# Editing a nanobody against a bacterial ferredoxin

Target, a bacterial ferredoxin: MQVYKGLNYGGSEWTPKFVASIDPEKCIGCGRCVKVCSQGVLGFGYLDDGEEDRMRASIANKDKCIGCRACGMTCVKKAYSFEPKAV

Starting nanobody, numbered sequentially along the chain: QVQLQESGGGLVQAGSSLRLACAATGSSYYIYNMGWYRQAPGKQRGMVAIINILGYTKYADSVKGRFTISRDNAKNTVYLQMNSLKPEDTATYYCHARAFDEYEDYYDAEKYWGQGTQVTVSS

Co-folded model of the target and the binder:
Amino acid sequence: MQVYKGLNYGGSEWTPKFVASIDPEKCIGCGRCVKVCSQGVLGFGYLDDGEEDRMRASIANKDKCIGCRACGMTCVKKAYSFEPKAV
Amino acid sequence: QVQLQESGGGLVQAGSSLRLACAATGSSYYIYNMGWYRQAPGKQRGMVAIINILGYTKYADSVKGRFTISRDNAKNTVYLQMNSLKPEDTATYYCHARAFDEYEDYYDAEKYWGQGTQVTVSS
Repeated sequence: MQVYKGLNYGGSEWTPKFVASIDPEKCIGCGRCVKVCSQGVLGFGYLDDGEEDRMRASIANKDKCIGCRACGMTCVKKAYSFEPKAV
Repeated sequence: QVQLQESGGGLVQAGSSLRLACAATGSSYYIYNMGWYRQAPGKQRGMVAIINILGYTKYADSVKGRFTISRDNAKNTVYLQMNSLKPEDTATYYCHARAFDEYEDYYDAEKYWGQGTQVTVSS
């Protein structure tokens, strides 16, 4: 029902939206999201063994997520979903 | 578009080492994955090793501990250090890359292949 709220520098509330999922069919494995994440939340995983590189972004350390959504903002394939944290 | 230039193949005896290199060129392209695949006569092309622009790697089980892939991002060049070579490593080795044009509004990933370099390991 209620969700976690943060404060900006000026004291205004904002609602962090934490990484929830990455759609493996949309993700091309470019790694821009891993590069932009300042908190080390993301890494790479593999979907299948095959003749092609199947690396895709994965949520490696969800507990480190601060809810900034930078990963979703850089994703041109719109593979990310986000959610607030219930309190 | 991306062009791939391979080098470093040859004929060596079992137990020897070789180092393959593959230079990629493409002025507007973000080359996010590079790697090596191999194909022996009568067999399907198979992954040997892949590396992404952030340094994450994957190896085929048959080469783990013997082969090392590395990447020089400034030169867009991928290397394959092949140690403890065995006759079953004999194959044509192909450089592979995945890239897109980072100045486009919509990123369509493209796949590129080198022409191949022969590695022959005699006993």

All structures and binding outcomes here were computational predictions, and none was measured.

## Variant 1

With K58V and Y106D, the nanobody was predicted to bind more tightly. In CDR2, V58 lay against target Y46 as the lysine had, and binder M47 and I50 joined it there, plausibly making a better hydrophobic seat for the ring. In CDR3, Y106 had only grazed target K77, whereas D106 hydrogen-bonded to it through backbone. Either edit could have been responsible, and both entered the parent sequence.

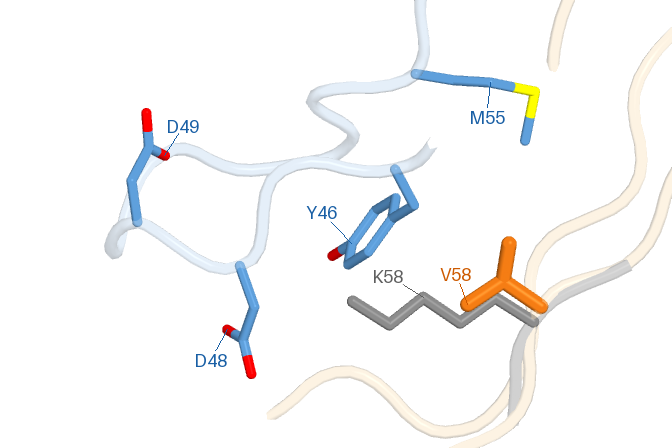
K58V near target Y46, D48, D49 and M55, with the old side chain gray, the new one orange and target residues blue. The close-ups each come from a single predicted structure, whose polar contacts are dashed; the discussion ignores those that don't recur across predictions.

## Variant 2

Y32S and D106L together were predicted to be deleterious. The CDR1 tyrosine had covered the target's I28–G29–C30 loop and hydrogen-bonded to the I28 backbone, but serine kept no steady contact, probably being too short. L106 also lost the hydrogen bond to target K77. The parent sequence was kept.

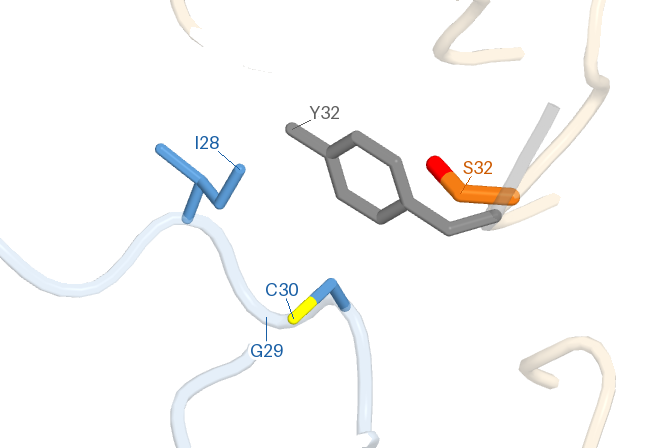
Y32S beside target I28, G29 and C30.

## Variant 3

The variant carrying Y32F and R98K outperformed the parent sequence in silico. F32 still covered target I28, G29 and C30 but gave up the tyrosine's hydrogen bond to the I28 backbone. In CDR3, K98 took up a bond to that backbone while keeping the arginine's contacts with target D53. The edits may therefore have complemented each other, with the ring supplying packing and the lysine a donor. Both were carried forward.

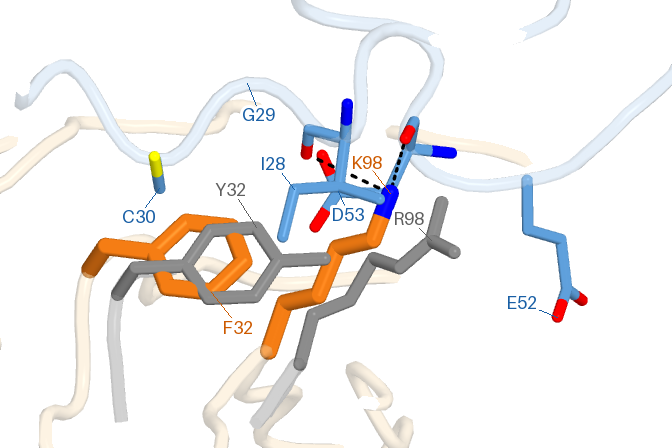
Y32F and R98K with target I28, G29, C30, E52 and D53.

## Variant 4

Y30F with L54G was predicted to bind more weakly. Position 30 in CDR1 touched the target only lightly with either ring. The larger change was in CDR2, where L54 had rested between the target's helix, at V34 and K35, and its strand residue F44. Glycine had no side chain to fill that space, the likelier cause of the decline. Neither edit was retained.

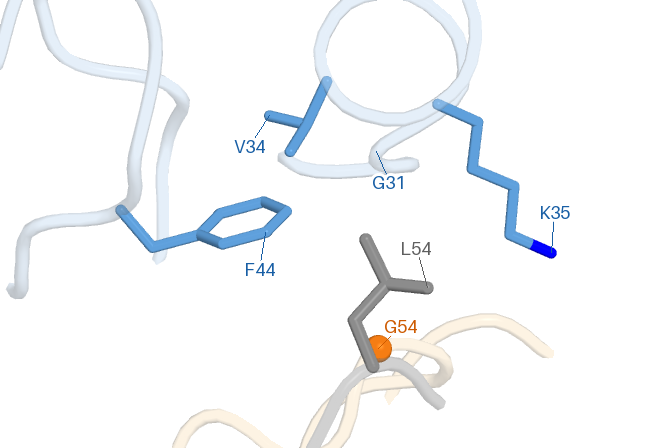
L54G among target G31, V34, K35 and F44.

## Variant 5

The CDR3 edits H96Y and Y103E were predicted to be neutral. Like the histidine, Y96 leaned against target D53 and hydrogen-bonded to it, suggesting that either polar ring could serve. Position 103 had no lasting target contact before or after. The parent sequence stood.

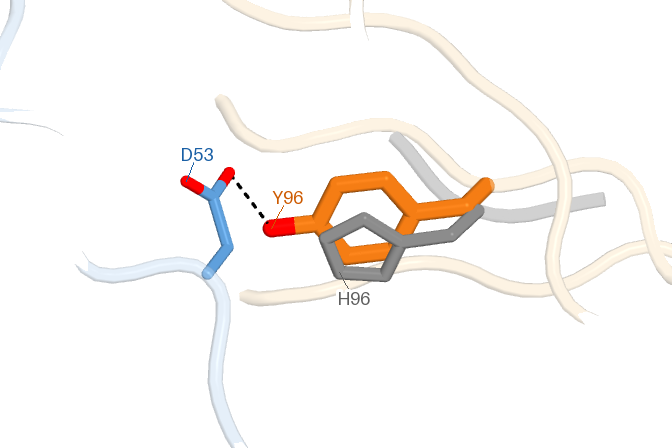
H96Y next to target D53.

## Variant 6

Combining L54P, Y56Q, Y107W and D108E was predicted to be strongly deleterious, and the edits were dropped. The complex could not be modelled reliably, so only the old contacts were informative. In CDR2, L54 and Y56 had flanked target F44, with Y56 also reaching M55. In CDR3, Y107 had touched target V76 and D108 had paired with K77. Proline and glutamine may have spoiled the hydrophobic cover over F44, but no single edit could be blamed.

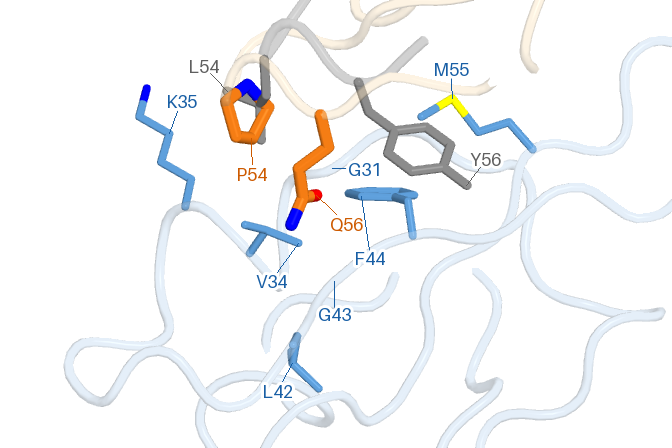
Y56Q and L54P with target G31, V34, K35, L42, G43, F44 and M55.

## Variant 7

A variant with N33P, K98R, Y107K and D108N was predicted to bind far worse. Proline, which has no donor, lost the hydrogen bond from CDR1 position 33 to target D53. R98 bonded to the backbone of target E52 instead of I28 and D53. K107 left target V76 for a salt bridge with E25, and N108 no longer paired with K77. The whole nanobody shifted, drawing its F32 and A109 off target I28, and the new polar contacts apparently did not compensate. The variant was set aside.

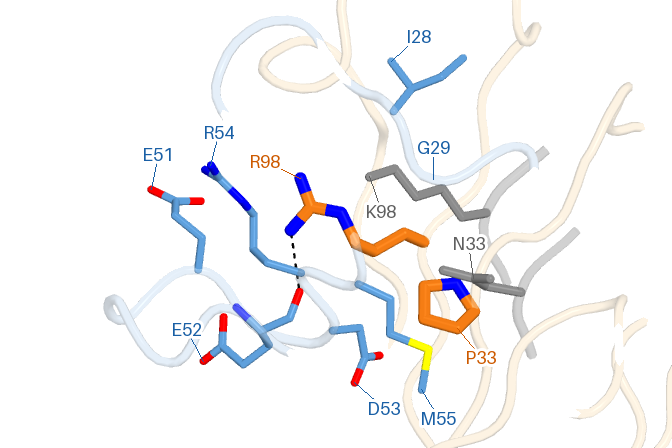
K98R and N33P with target I28, G29 and E51 through M55.

## Variant 8

K98H, Y107A, D108E and A109I, all in CDR3, underperformed badly in silico and were discarded. H98 bonded to target D53 but not to the I28 backbone, and neighboring binder H96 lost its own hold on D53. A107 made a backbone hydrogen bond with target K77 but no longer reached V76. E108 failed to keep the K77 salt bridge despite its unchanged charge, while I109 touched target I28 as alanine had. The cost may have been spread over several of these losses.

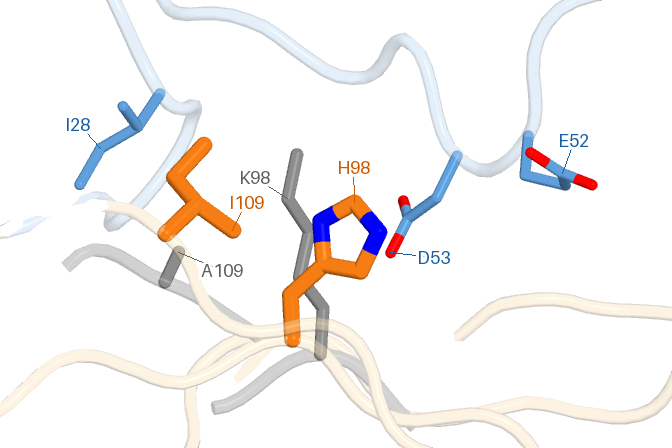
K98H and A109I near target I28, E52 and D53.

## Variant 9

Much weaker binding was predicted for I50T with Y107E. I50 in CDR2 had nestled against target Y46, D53 and M55, whereas the smaller, more polar threonine only brushed M55. E107 traded contact with target V76 for a backbone hydrogen bond with K77. Binder N33 and H96 also loosened around target D53. Both edits removed nonpolar packing, a plausible reason for the drop, and neither was kept.

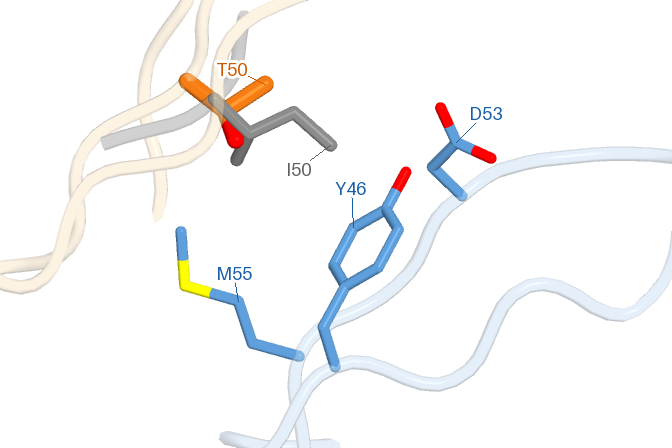
I50T beside target Y46, D53 and M55.

## Variant 10

L54F and E104Y left predicted binding about the same. F54 kept the leucine's contacts with target K35 and F44 and exchanged V34 for G31, so the site seemed to accept either bulky hydrophobic residue. Position 104 in CDR3 made no steady target contact in either form. The parent sequence was unchanged.

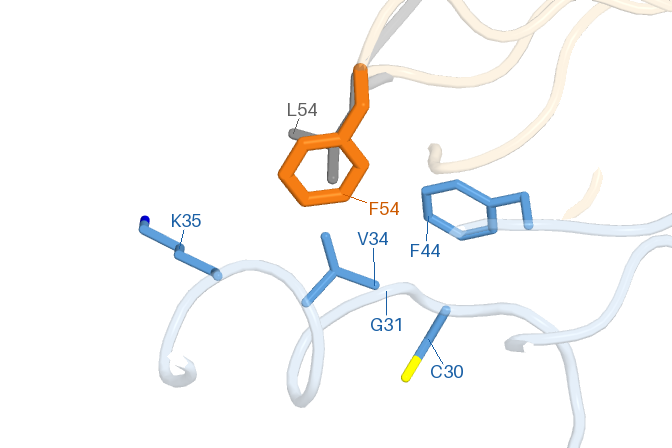
L54F among target C30, G31, V34, K35 and F44.

## Variant 11

Together, Y30F, F32Y, N33D and Y56A were predicted to weaken binding greatly, and no dependable model of the complex emerged. Y30 had only skimmed target C30, and tyrosine at 32 had been accommodated earlier, so suspicion fell on the other edits. N33D put an acid where asparagine had hydrogen-bonded to the acidic target D53, and Y56A removed the ring lying over target F44 and M55. None was carried forward.

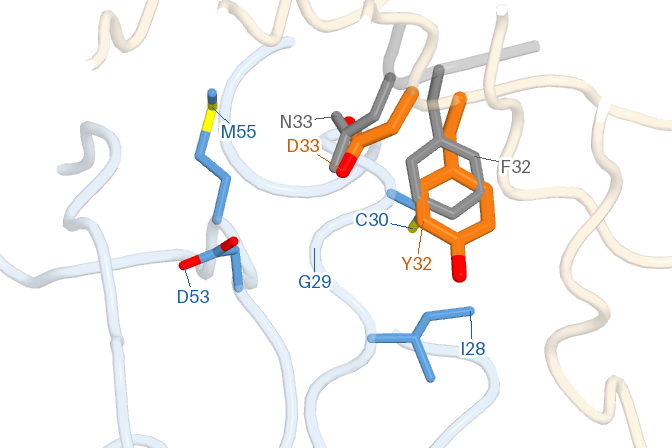
F32Y and N33D with target I28, G29, C30, D53 and M55.

## Variant 12

The pair F32Y and K98D was predicted to be strongly deleterious. Y32 covered the same target loop as phenylalanine, but D98 lost all the lysine's contacts with target I28 and D53. Binder N33 and framework Y37 let go of D53 as well. Repulsion between the new aspartate and the target's acidic E52–D53 loop was a reasonable explanation. The parent sequence remained in place.

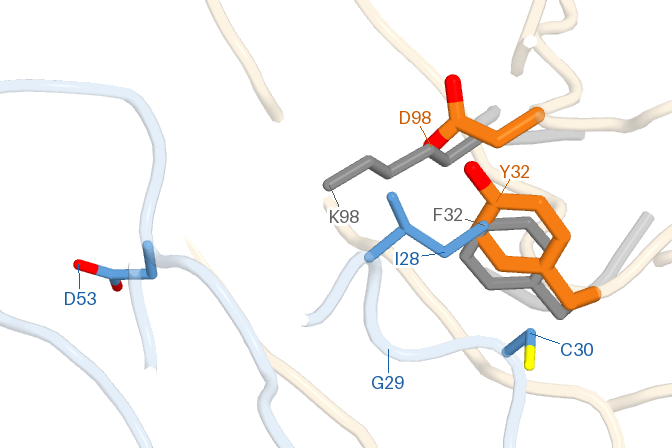
F32Y and K98D with target I28, G29, C30 and D53.

## Variant 13

F32Y paired with N33R was predicted to bind worse and was not adopted. Again Y32 preserved the ring's contacts. R33 bonded to the backbone of target D53 and leaned onto M55, without forming a salt bridge. Meanwhile the binder's framework Y37 and R45 lost contact with target E52. Arginine's charge suited this acidic loop, but its length may have disturbed an arrangement that fitted the compact asparagine.

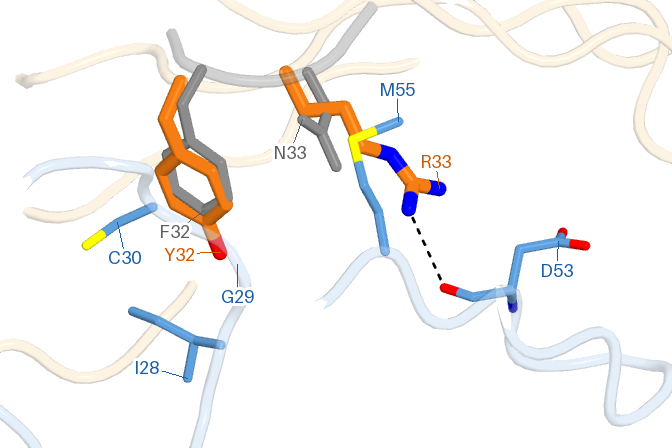
F32Y and N33R with target I28, G29, C30, D53 and M55.

## Variant 14

With L54F, Y56F, H96Y and E104Y, the nanobody was predicted to bind better. F54 met target G31, K35 and F44 in place of leucine's V34, K35 and F44, Y96 kept histidine's bond to D53, and Y104 stayed clear. F56 retained the tyrosine's contacts with target F44 and M55 and added G45, consistent with a closer fit against the strand.

The other three edits had appeared in neutral variants, which pointed to Y56F, although a combined effect could not be excluded. Elsewhere, binder Y107 gained a backbone hydrogen bond with target K77, and K98 left D53, ending up near the like-charged target R56. All four edits joined the parent sequence.

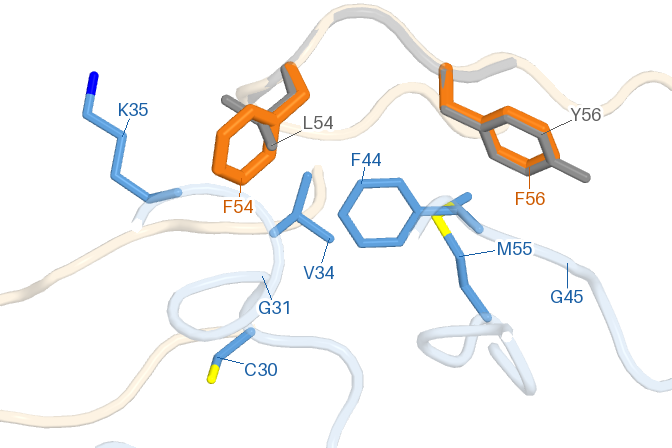
L54F and Y56F with target C30, G31, V34, K35, F44, G45 and M55.

## Variant 15

K98N with Y107W underperformed the new parent sequence in silico. N98 removed the positive charge near target R56 and hydrogen-bonded to D53, which looked harmless. Y107, however, had been touching target I28, R32 and V76 and hydrogen-bonding with R32 and K77. Tryptophan kept only the packing against R32 and V76, suggesting that tyrosine's shape and hydroxyl fitted better. Neither edit was kept.

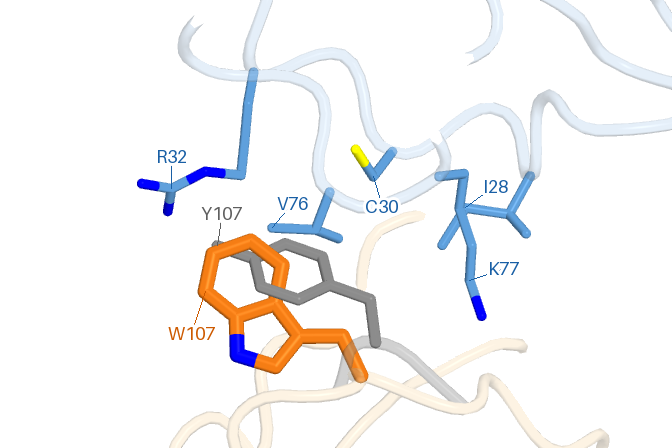
Y107W among target I28, C30, R32, V76 and K77.

## Variant 16

Y30W, N52Q, F100M and Y107G were predicted to bind far more weakly as a set. W30 kept the hydrogen bond to the target's C30 backbone but lost the packing there. Q52 in CDR2 still touched target F44 and M55, and M100 in CDR3 added C30 to its contact with I28. The most conspicuous loss was at 107, where glycine left only glancing contacts in place of the tyrosine's network. Binder I50 and F54 also slipped off target Y46 and F44, respectively. The edits were discarded.

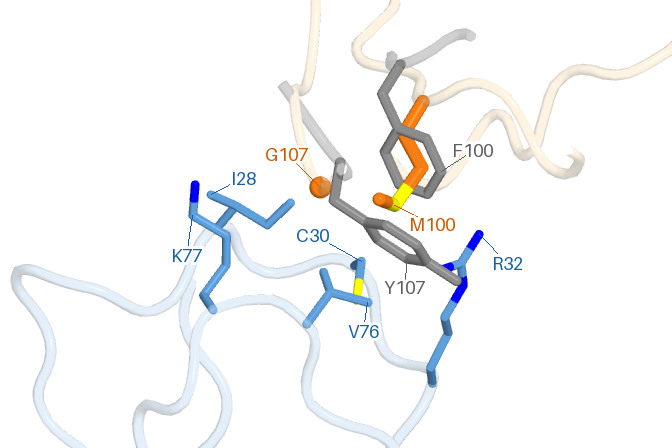
Y107G and F100M with target I28, C30, R32, V76 and K77.

## Variant 17

Introducing F32L and F56I was predicted to be highly deleterious. L32 kept target I28 and C30 but lost G29, while I56 kept F44 but lost G45 and M55. Both edits preserved hydrophobicity, so shape was the likely issue: a flat ring can lie against the backbone exposed at a glycine more readily than a branched chain can. The parent sequence kept both phenylalanines.

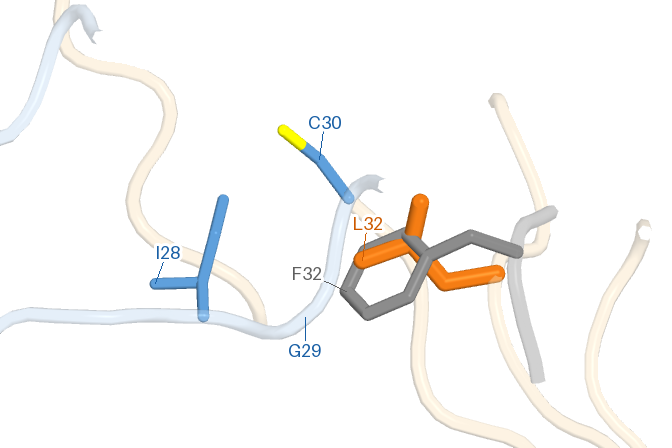
F32L beside target I28, G29 and C30.

## Variant 18

The combination of Y30I, N33M, V58W and D106I was predicted to bind much worse. I30 lost the tyrosine's packing and hydrogen bond at target C30. M33 touched target D53 and M55 but lacked asparagine's hydrogen bond, and I106 lost the bond to K77. W58 still met target Y46, gaining no new partner for its bulk. The lost hydrogen bonds probably contributed, and the variant was dropped.

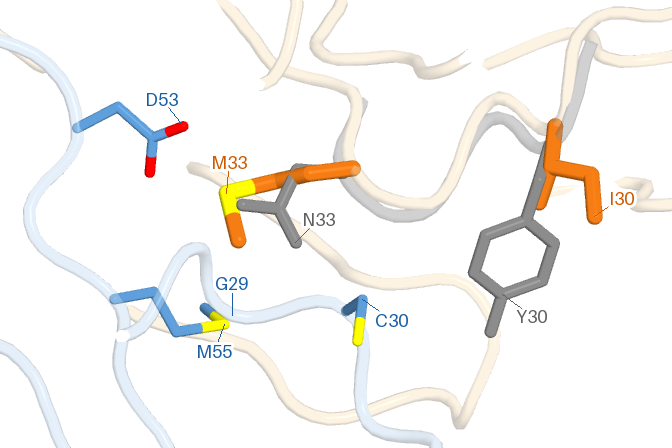
N33M and Y30I with target G29, C30, D53 and M55.

## The final design and what the predictions favored

Variant 14 was the best overall. It carried Y32F, L54F, Y56F, K58V, H96Y, R98K, E104Y and Y106D, and was predicted to bind far more tightly than the starting nanobody, with a confidently modelled interface.

Final sequence: QVQLQESGGGLVQAGSSLRLACAATGSSYYIFNMGWYRQAPGKQRGMVAIINIFGFTVYADSVKGRFTISRDNAKNTVYLQMNSLKPEDTATYYCYAKAFDEYYDDYDAEKYWGQGTQVTVSS

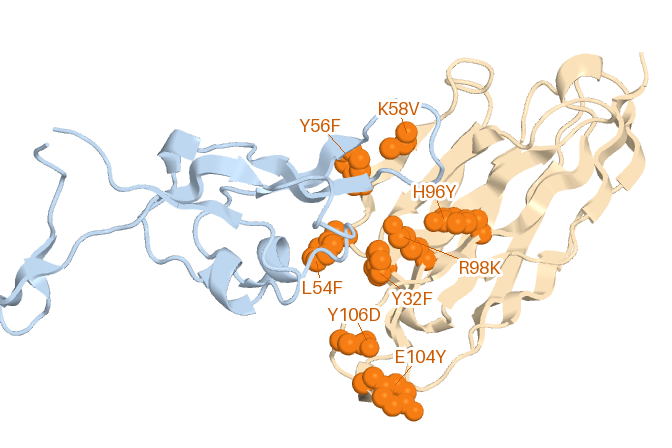
The final complex, with the target pale blue, the binder pale orange and side chains that differ from the start shown as orange spheres.

Because edits always came in groups, preferences at single positions remained inferences. The predictions favored hydrophobic cover from CDR2 over target F44, G45, Y46 and M55: isoleucine at binder position 50, leucine or phenylalanine at 54, phenylalanine at 56 and valine at 58. The target's I28–C30 loop was best served by an aromatic ring at binder position 32, with Y30 and F100 alongside. Tyrosine at 107 linked target I28, R32, V76 and K77, supported by D106, and every variant replacing it was predicted to bind worse.

Around target E52 and D53, the predictions favored hydrogen-bond donors of the right size: asparagine at binder position 33, histidine or tyrosine at 96 and lysine at 98, backed by framework Y37 and R45. Binder positions 103 and 104 appeared tolerant. The changes to avoid were acids at 33 or 98, small or polar substitutes at 50, 54 or 56, and loss of the rings at 32, 56 or 107.